Designing a minibinder against UPF0102 protein DBX63_05305

The surface our binder covers is an alanine-rich helix, together with the loop and strand that follow it, another loop nearby and the end of the chain. It belongs to UPF0102 protein DBX63_05305 from Clostridia. All structures and binding outcomes here are computed, and none has been tested by experiment.

Here is the target: MNRRELGALGEALALRYMQERGFVLLAKNYRALRCEIDLVLRDGKTIVFAEVKTRAASSAYGLGREAVTAAKQRNIAKAAAAYLAAYSLYDACVRFDVLEVDAANNSVTHIPGAFTL

And here is the starting binder, a three-helix design of 65 residues: MTAYEFFKEKIIPLAREYAKKMKDPEARRRAERLADLLEEQLSRPRREYGRASEEDFEELVAVFA

In the starting model, the binder's first and third helices lie against the target, while its N-terminus forms backbone hydrogen bonds to target Y90, A92 and V94. Each variant is made from the best design so far, which we call the current lead, and is compared with it. Substitutions always refer to the binder.

Variant 1. Predicted binding after Y49W remains comparable. Position 49 sits in the loop before the binder's third helix, where tyrosine rests against target Y90. Tryptophan does the same, and binder F57 picks up target A85. The larger ring seems to fit without adding much, so the starting design remains the current lead.

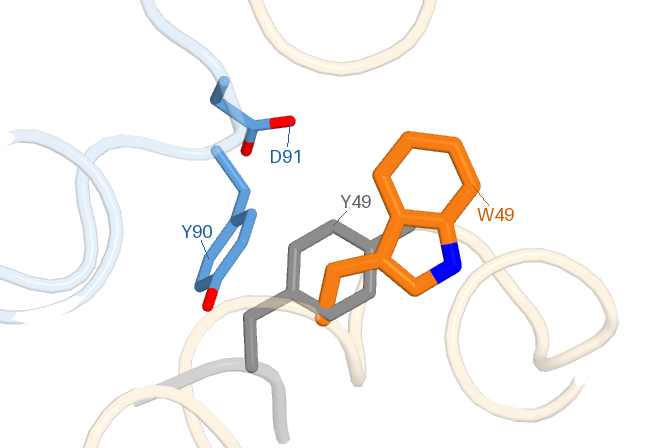
Y49W beside target Y90 and D91, with the old side chain in gray, the new one in orange and target residues in blue. The close-ups each come from a single predicted structure, whose polar contacts are dashed; the description keeps to bonds found in a majority of the models.

Variant 2. The F6Y form is predicted to grip the target less tightly. In the lead, F6 of the first helix nestles among target A77, A81, L84 and F96. Tyrosine adds only a hydroxyl, yet the complex can no longer be modelled with confidence. A plausible reason is that this nonpolar patch offers the hydroxyl neither room nor a hydrogen-bonding partner. We keep phenylalanine.

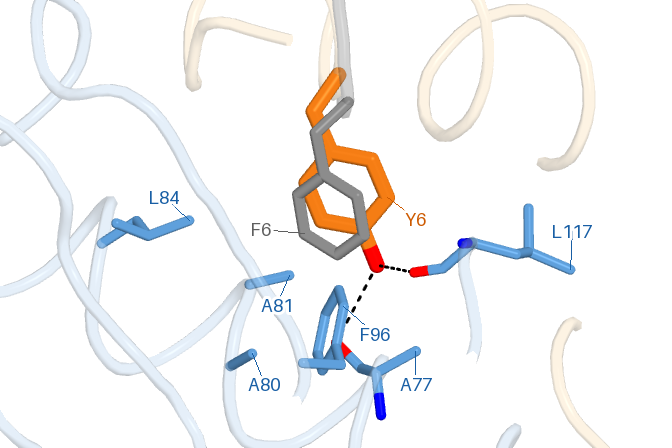
F6Y among target A77, A80, A81, L84, F96 and L117.

Variant 3. With A65E, predicted affinity is neither gained nor lost. The binder's last residue only grazes target R34 as alanine, and forms a salt bridge with it as glutamate. Meanwhile, binder F57 trades target A86 for A85, and binder L60 leaves target A82. An ion pair at a chain end probably competes with water and is worth little. The lead stands.

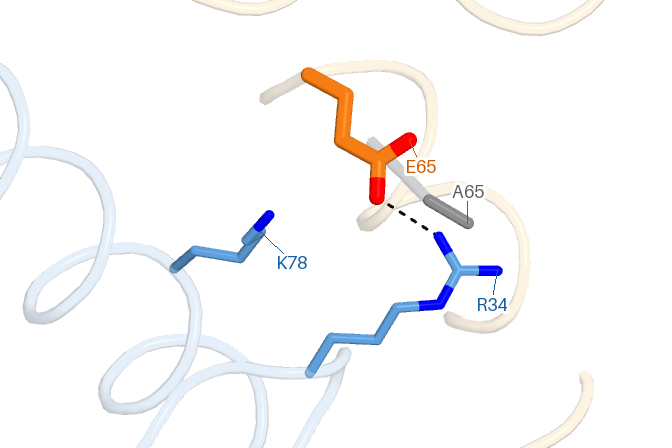
A65E near target R34 and K78, with the old binder laid onto the new pose.

Variant 4. Modelled binding after Y4D stays about the same. This first-helix residue hydrogen-bonds to target Y90 backbone to backbone, and the bond survives, although aspartate brings a like charge close to target D91. Binder L14 gains target K78, while binder L60 loses target L33 and A82. Position 4 appears to work mainly through its main chain. We leave the lead unchanged.

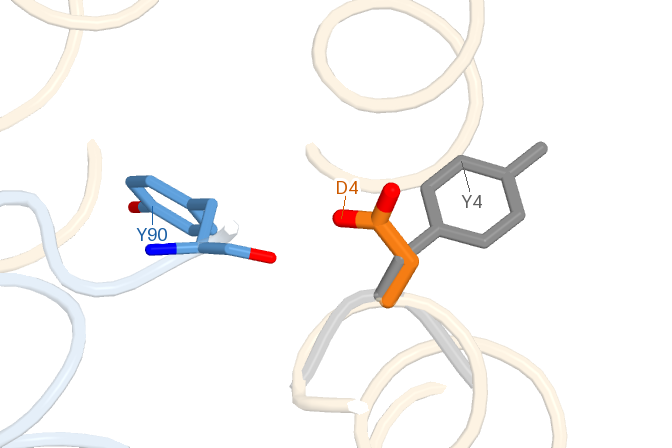
Y4D next to target Y90.

Variant 5. The Y4R+F7M+V63I form is expected to hold the target about as tightly as the lead. Arginine keeps the backbone bond to target Y90 and adds a salt bridge with D91. Methionine covers target A81, L84 and Y90, as F7 does, and also reaches A85. Position 63 in the third helix has no lasting contact either way, and binder L60 loses target L33. Gains and losses could be cancelling, but neither charge at position 4 has come with a clear change. None of these substitutions is kept.

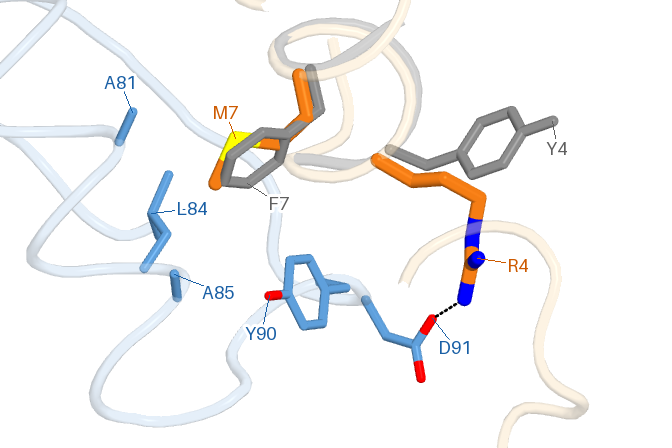
Y4R and F7M with target A81, L84, A85, Y90 and D91.

Variant 6. As a result of M1W+F6M+D56F, predicted affinity falls. In the lead, M1 makes a backbone bond to target V94, F6 fills the nonpolar patch, and D56 in the third helix has no regular partner. The variant has no reliable docked structure, so we cannot inspect its contacts. Losing the F6 ring is a reasonable suspect, given variant 2, but either new aromatic could share the blame. We discard the set.

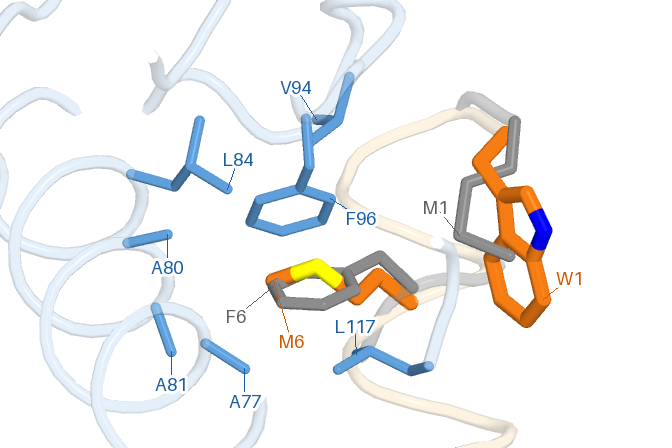
M1W and F6M with target A77, A80, A81, L84, V94, F96 and L117.

Variant 7. Computed binding after F57P remains comparable. In the third helix, F57 lies across target A82 and A86, and proline retains only A86. Binder Q41 also loses target Y90, and binder L60 loses target L33. Proline often disrupts helices, though it is better tolerated near their start. In this pose, the ring at 57 apparently carries little of the interface. The lead stays.

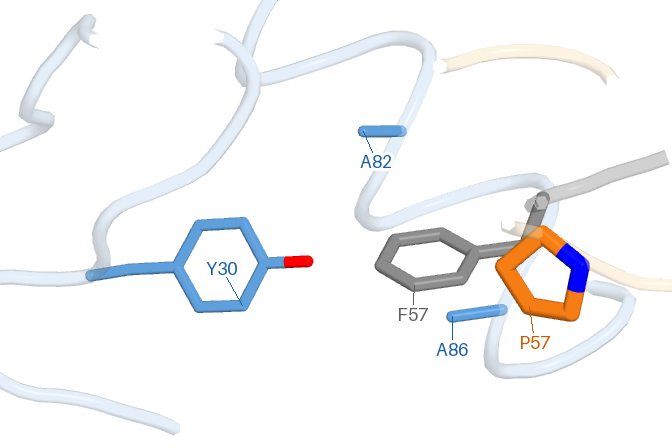
F57P near target Y30, A82 and A86.

Variant 8. The F6H+F7L+G50A form is predicted to grip much less tightly. It replaces both neighbouring phenylalanines, which together cover target A77, A81, L84, Y90 and F96, along with a loop glycine whose backbone bonds to target S88. No trustworthy pose emerges. Histidine is more polar, leucine is smaller and alanine restricts the loop, so each could contribute. All are dropped.

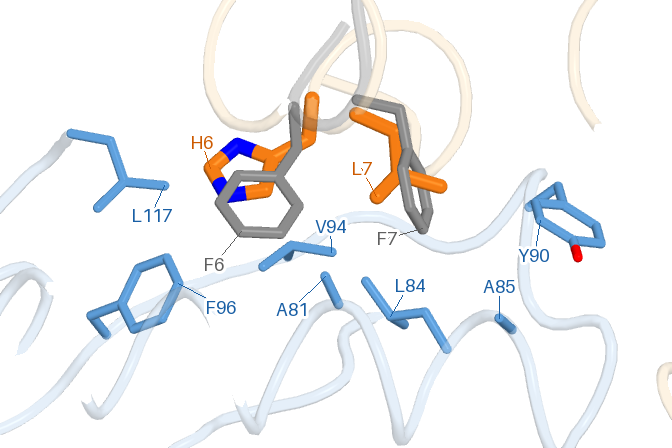
F6H and F7L with target A81, L84, A85, Y90, V94, F96 and L117.

Variant 9. With A62R, predicted affinity is gained. Yet neither alanine nor arginine at this third-helix position makes a persistent contact with the target. Elsewhere, binder L14 gains target K78 and binder Y49 gains target D91, while binder R46 loses its salt bridge to D91 and binder L60 leaves target L33 and A82. These shifts do not readily explain the improvement, which may be indirect. The A62R design becomes the current lead.

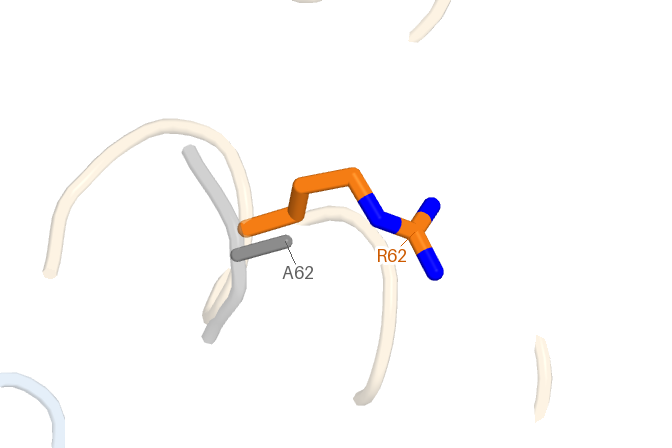
A62R, with no target residue close enough to be drawn.

Variant 10. Expected binding after A65G is essentially unchanged. The terminal alanine brushes target L33 and R34, whereas glycine makes a backbone hydrogen bond to R34. As with glutamate earlier, a new polar contact from this presumably mobile end brings no clear benefit. We keep alanine.

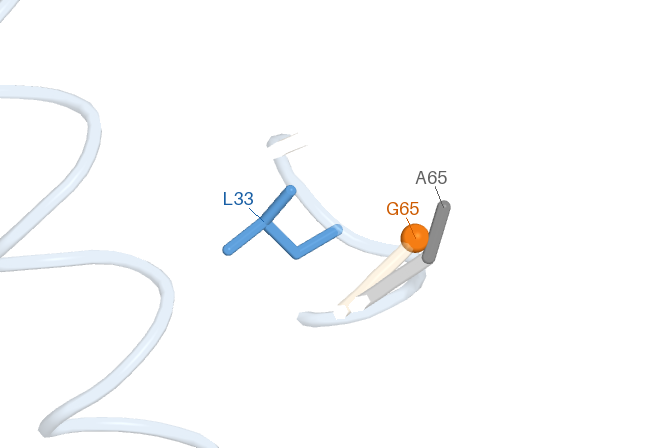
A65G beside target L33.

Variant 11. The F7Y+K10L+L60V form holds the target far less tightly in the prediction. In the lead, F7 sits on target A81, L84 and Y90, K10 lies against target L117 and hydrogen-bonds to its backbone, and L60 now touches target A81. The variant cannot be placed with confidence. It adds a hydroxyl to a largely nonpolar contact, removes a hydrogen-bond donor and shortens a packing side chain, and we cannot separate these effects. The lead is retained.

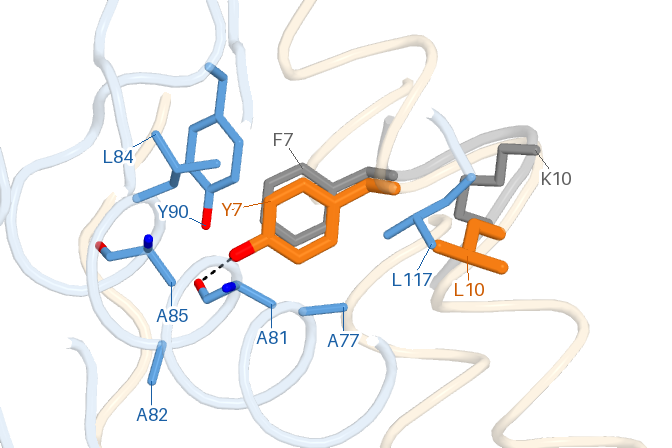
F7Y and K10L with target A77, A81, A82, L84, A85, Y90 and L117.

Variant 12. As a result of F57Y, modelled affinity is neither gained nor lost. Tyrosine keeps the contacts with target A82 and A86 and adds A85, and binder Y18 gains a hydrogen bond to target K78. The hydroxyl that is costly at position 6 is accepted here, perhaps because this site is more open to water. We stay with phenylalanine.

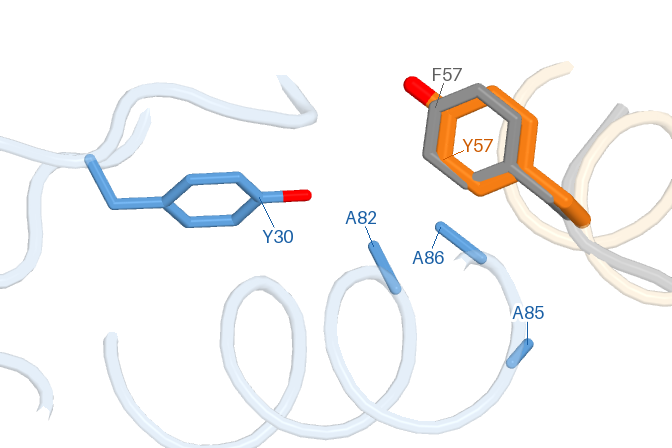
F57Y near target Y30, A82, A85 and A86.

Variant 13. Predicted binding after F7M deteriorates. Methionine holds on to target A81 and Y90 but loses L84. Around it, binder A3 gains target L84, I11 gains target A77 and R46 recovers its salt bridge, while binder L14, Y49 and D56 lose their respective contacts with target K78, D91 and Y90. In variant 5, with other substitutions and an earlier lead, methionine does reach L84 and the outcome is neutral. The flexible chain may therefore be a less dependable way to cover this spot than a rigid ring. F7 stays.

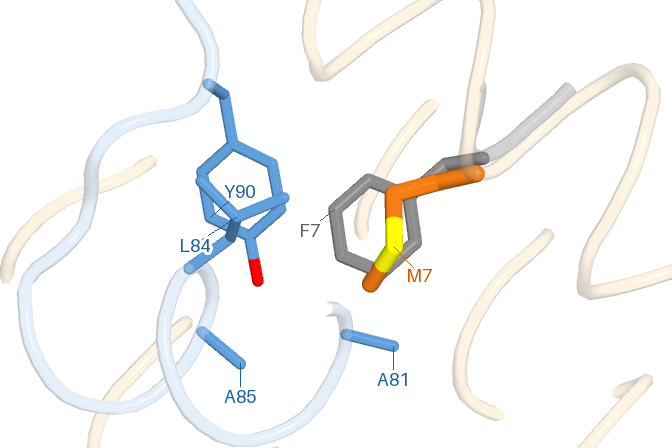
F7M against target A81, L84, A85 and Y90.

Variant 14. The Y4W+F7Q+F64H form is computed to grip less tightly. In the lead, Y4 supplies a backbone bond to target Y90, F7 covers target A81, L84 and Y90, and F64, late in the third helix, leans on target L33 and K78. There is no dependable model of the new complex. Making two hydrophobic contacts more polar is a likely cause, though no substitution is isolated. We carry none forward.

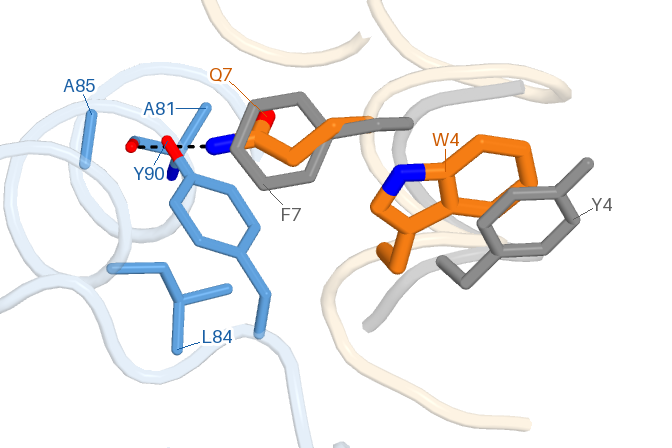
Y4W and F7Q with target A81, L84, A85 and Y90.

Variant 15. With F6G+Q41T+F57M, much of the predicted affinity is lost. The lead has F6 among target A77, A80, A81, L84 and F96, second-helix Q41 against target Y90, and F57 on target A82 and A86. The variant's position on the target is uncertain. Glycine would empty the F6 site and could weaken the first helix, which makes it the natural suspect, although the other two changes may matter. The lead holds.

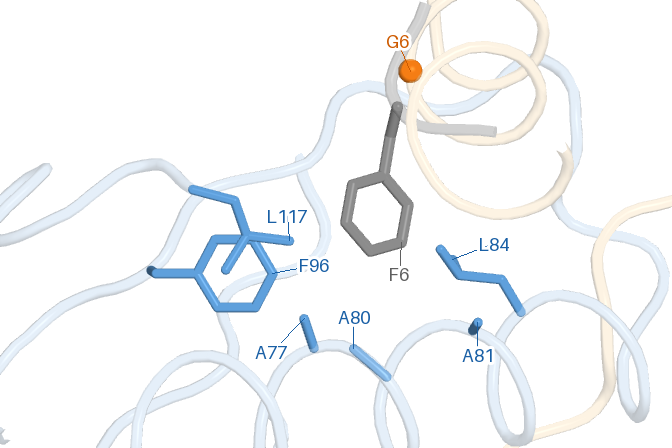
F6G with target A77, A80, A81, L84, F96 and L117, the variant being laid onto the earlier design's pose.

Variant 16. Modelled binding after Y4Q+K10H+Y49W improves. Glutamine preserves the backbone bond to target Y90. Histidine gives up the lysine's hydrogen bond to target L117 but still lies against that residue, and tryptophan, like tyrosine, touches target Y90 and D91. Binder F6 now reaches target L117, and I11 reaches target A77, which suggests a more snugly seated first helix. Y49W alone is neutral on the starting design, and here the credit belongs to the set. All three substitutions enter the current lead.

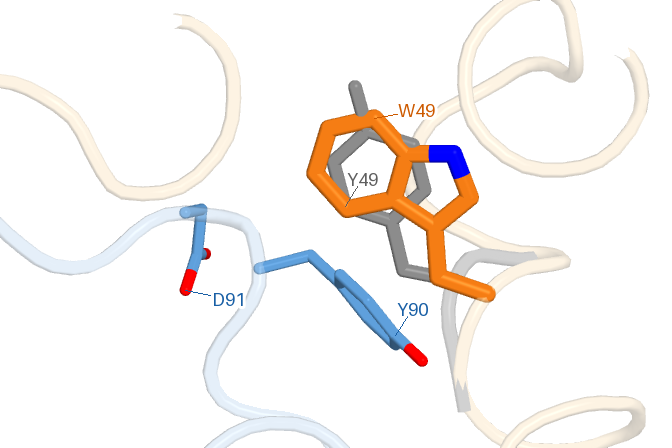
Y49W beside target Y90 and D91.

Variant 17. The V61L form is predicted to grip the target much more tightly. In the third helix, valine touches target L33, whereas the longer leucine settles on target A81. Binder F57 and R46 both come to rest on target Y90, while W49 lets go of target D91 and binder S53 loses its hydrogen bond and packing with target S88. The third helix seems to reseat itself, with leucine covering a small alanine that leaves room for a larger partner. This becomes the current lead.

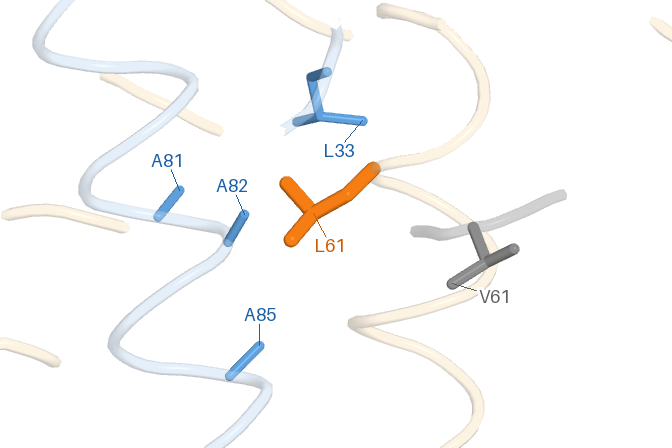
V61L with target L33, A81, A82 and A85, the old binder being laid onto the new pose.

Variant 18. As a result of F57V, predicted affinity drops sharply. In this lead, F57 lies against target Y90, and the shorter valine touches A85 instead. Earlier, when position 57 faces target alanines, even proline is tolerated. The likely difference is that the ring now has an aromatic partner, so a position's importance can depend on the pose. We keep F57.

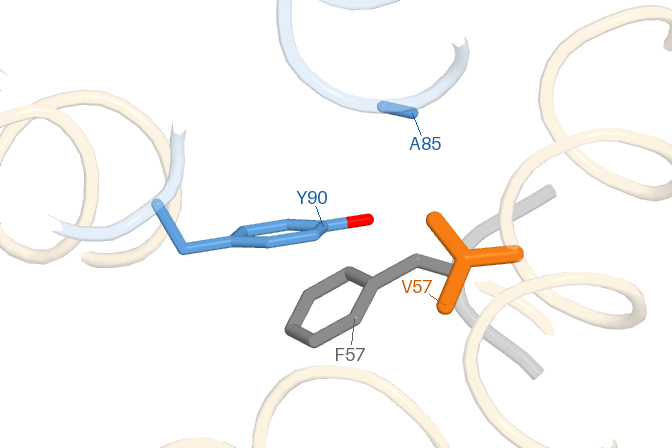
F57V near target A85 and Y90.

The best design overall is variant 17, which carries Y4Q+K10H+Y49W+V61L+A62R. It has a confidently modelled interface and is predicted to bind far better than the starting design.

Its sequence is: MTAQEFFKEHIIPLAREYAKKMKDPEARRRAERLADLLEEQLSRPRREWGRASEEDFEELLRVFA

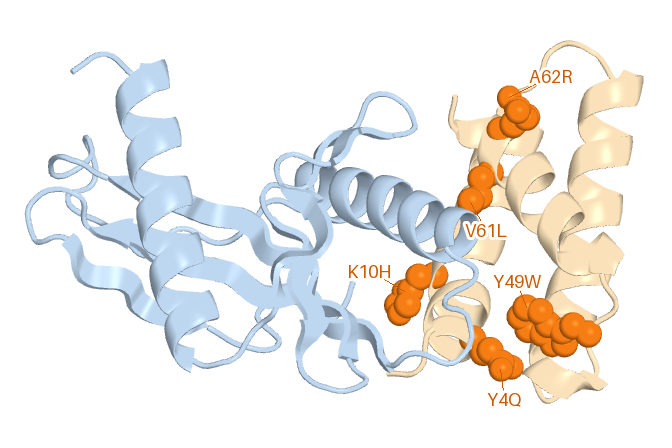
The whole final complex, with the target in pale blue, the binder in pale orange and side chains that differ from the start as orange spheres.

So what does this target want? The predictions favor hydrophobic cover over its alanine-rich helix and around its Y90. They favor phenylalanine at binder position 6, among target A77, A80, A81, L84, F96 and L117, and again at 7, on target A81, L84 and Y90. They favor leucine over valine at 61, reaching target A81, and with that leucine in place, phenylalanine at 57 against target Y90.

Around this core, the final model has backbone bonds from binder M1 and A3 to target V94 and A92. Binder H10 meets target L117, I11 meets A77 and A81, L14 and Y18 meet K78, R46 and W49 meet Y90, and F64 meets L33 and K78, although their individual worth is not established. Arginine at 62 is favored for reasons the contacts leave unclear.

Positions 4 and 65 appear tolerant, and salt bridges added there come with no clear predicted gain. The predictions argue against a hydroxyl at 6, against shrinking 57 once it meets Y90 and, less firmly, against other small, flexible or polar replacements at 6 and 7.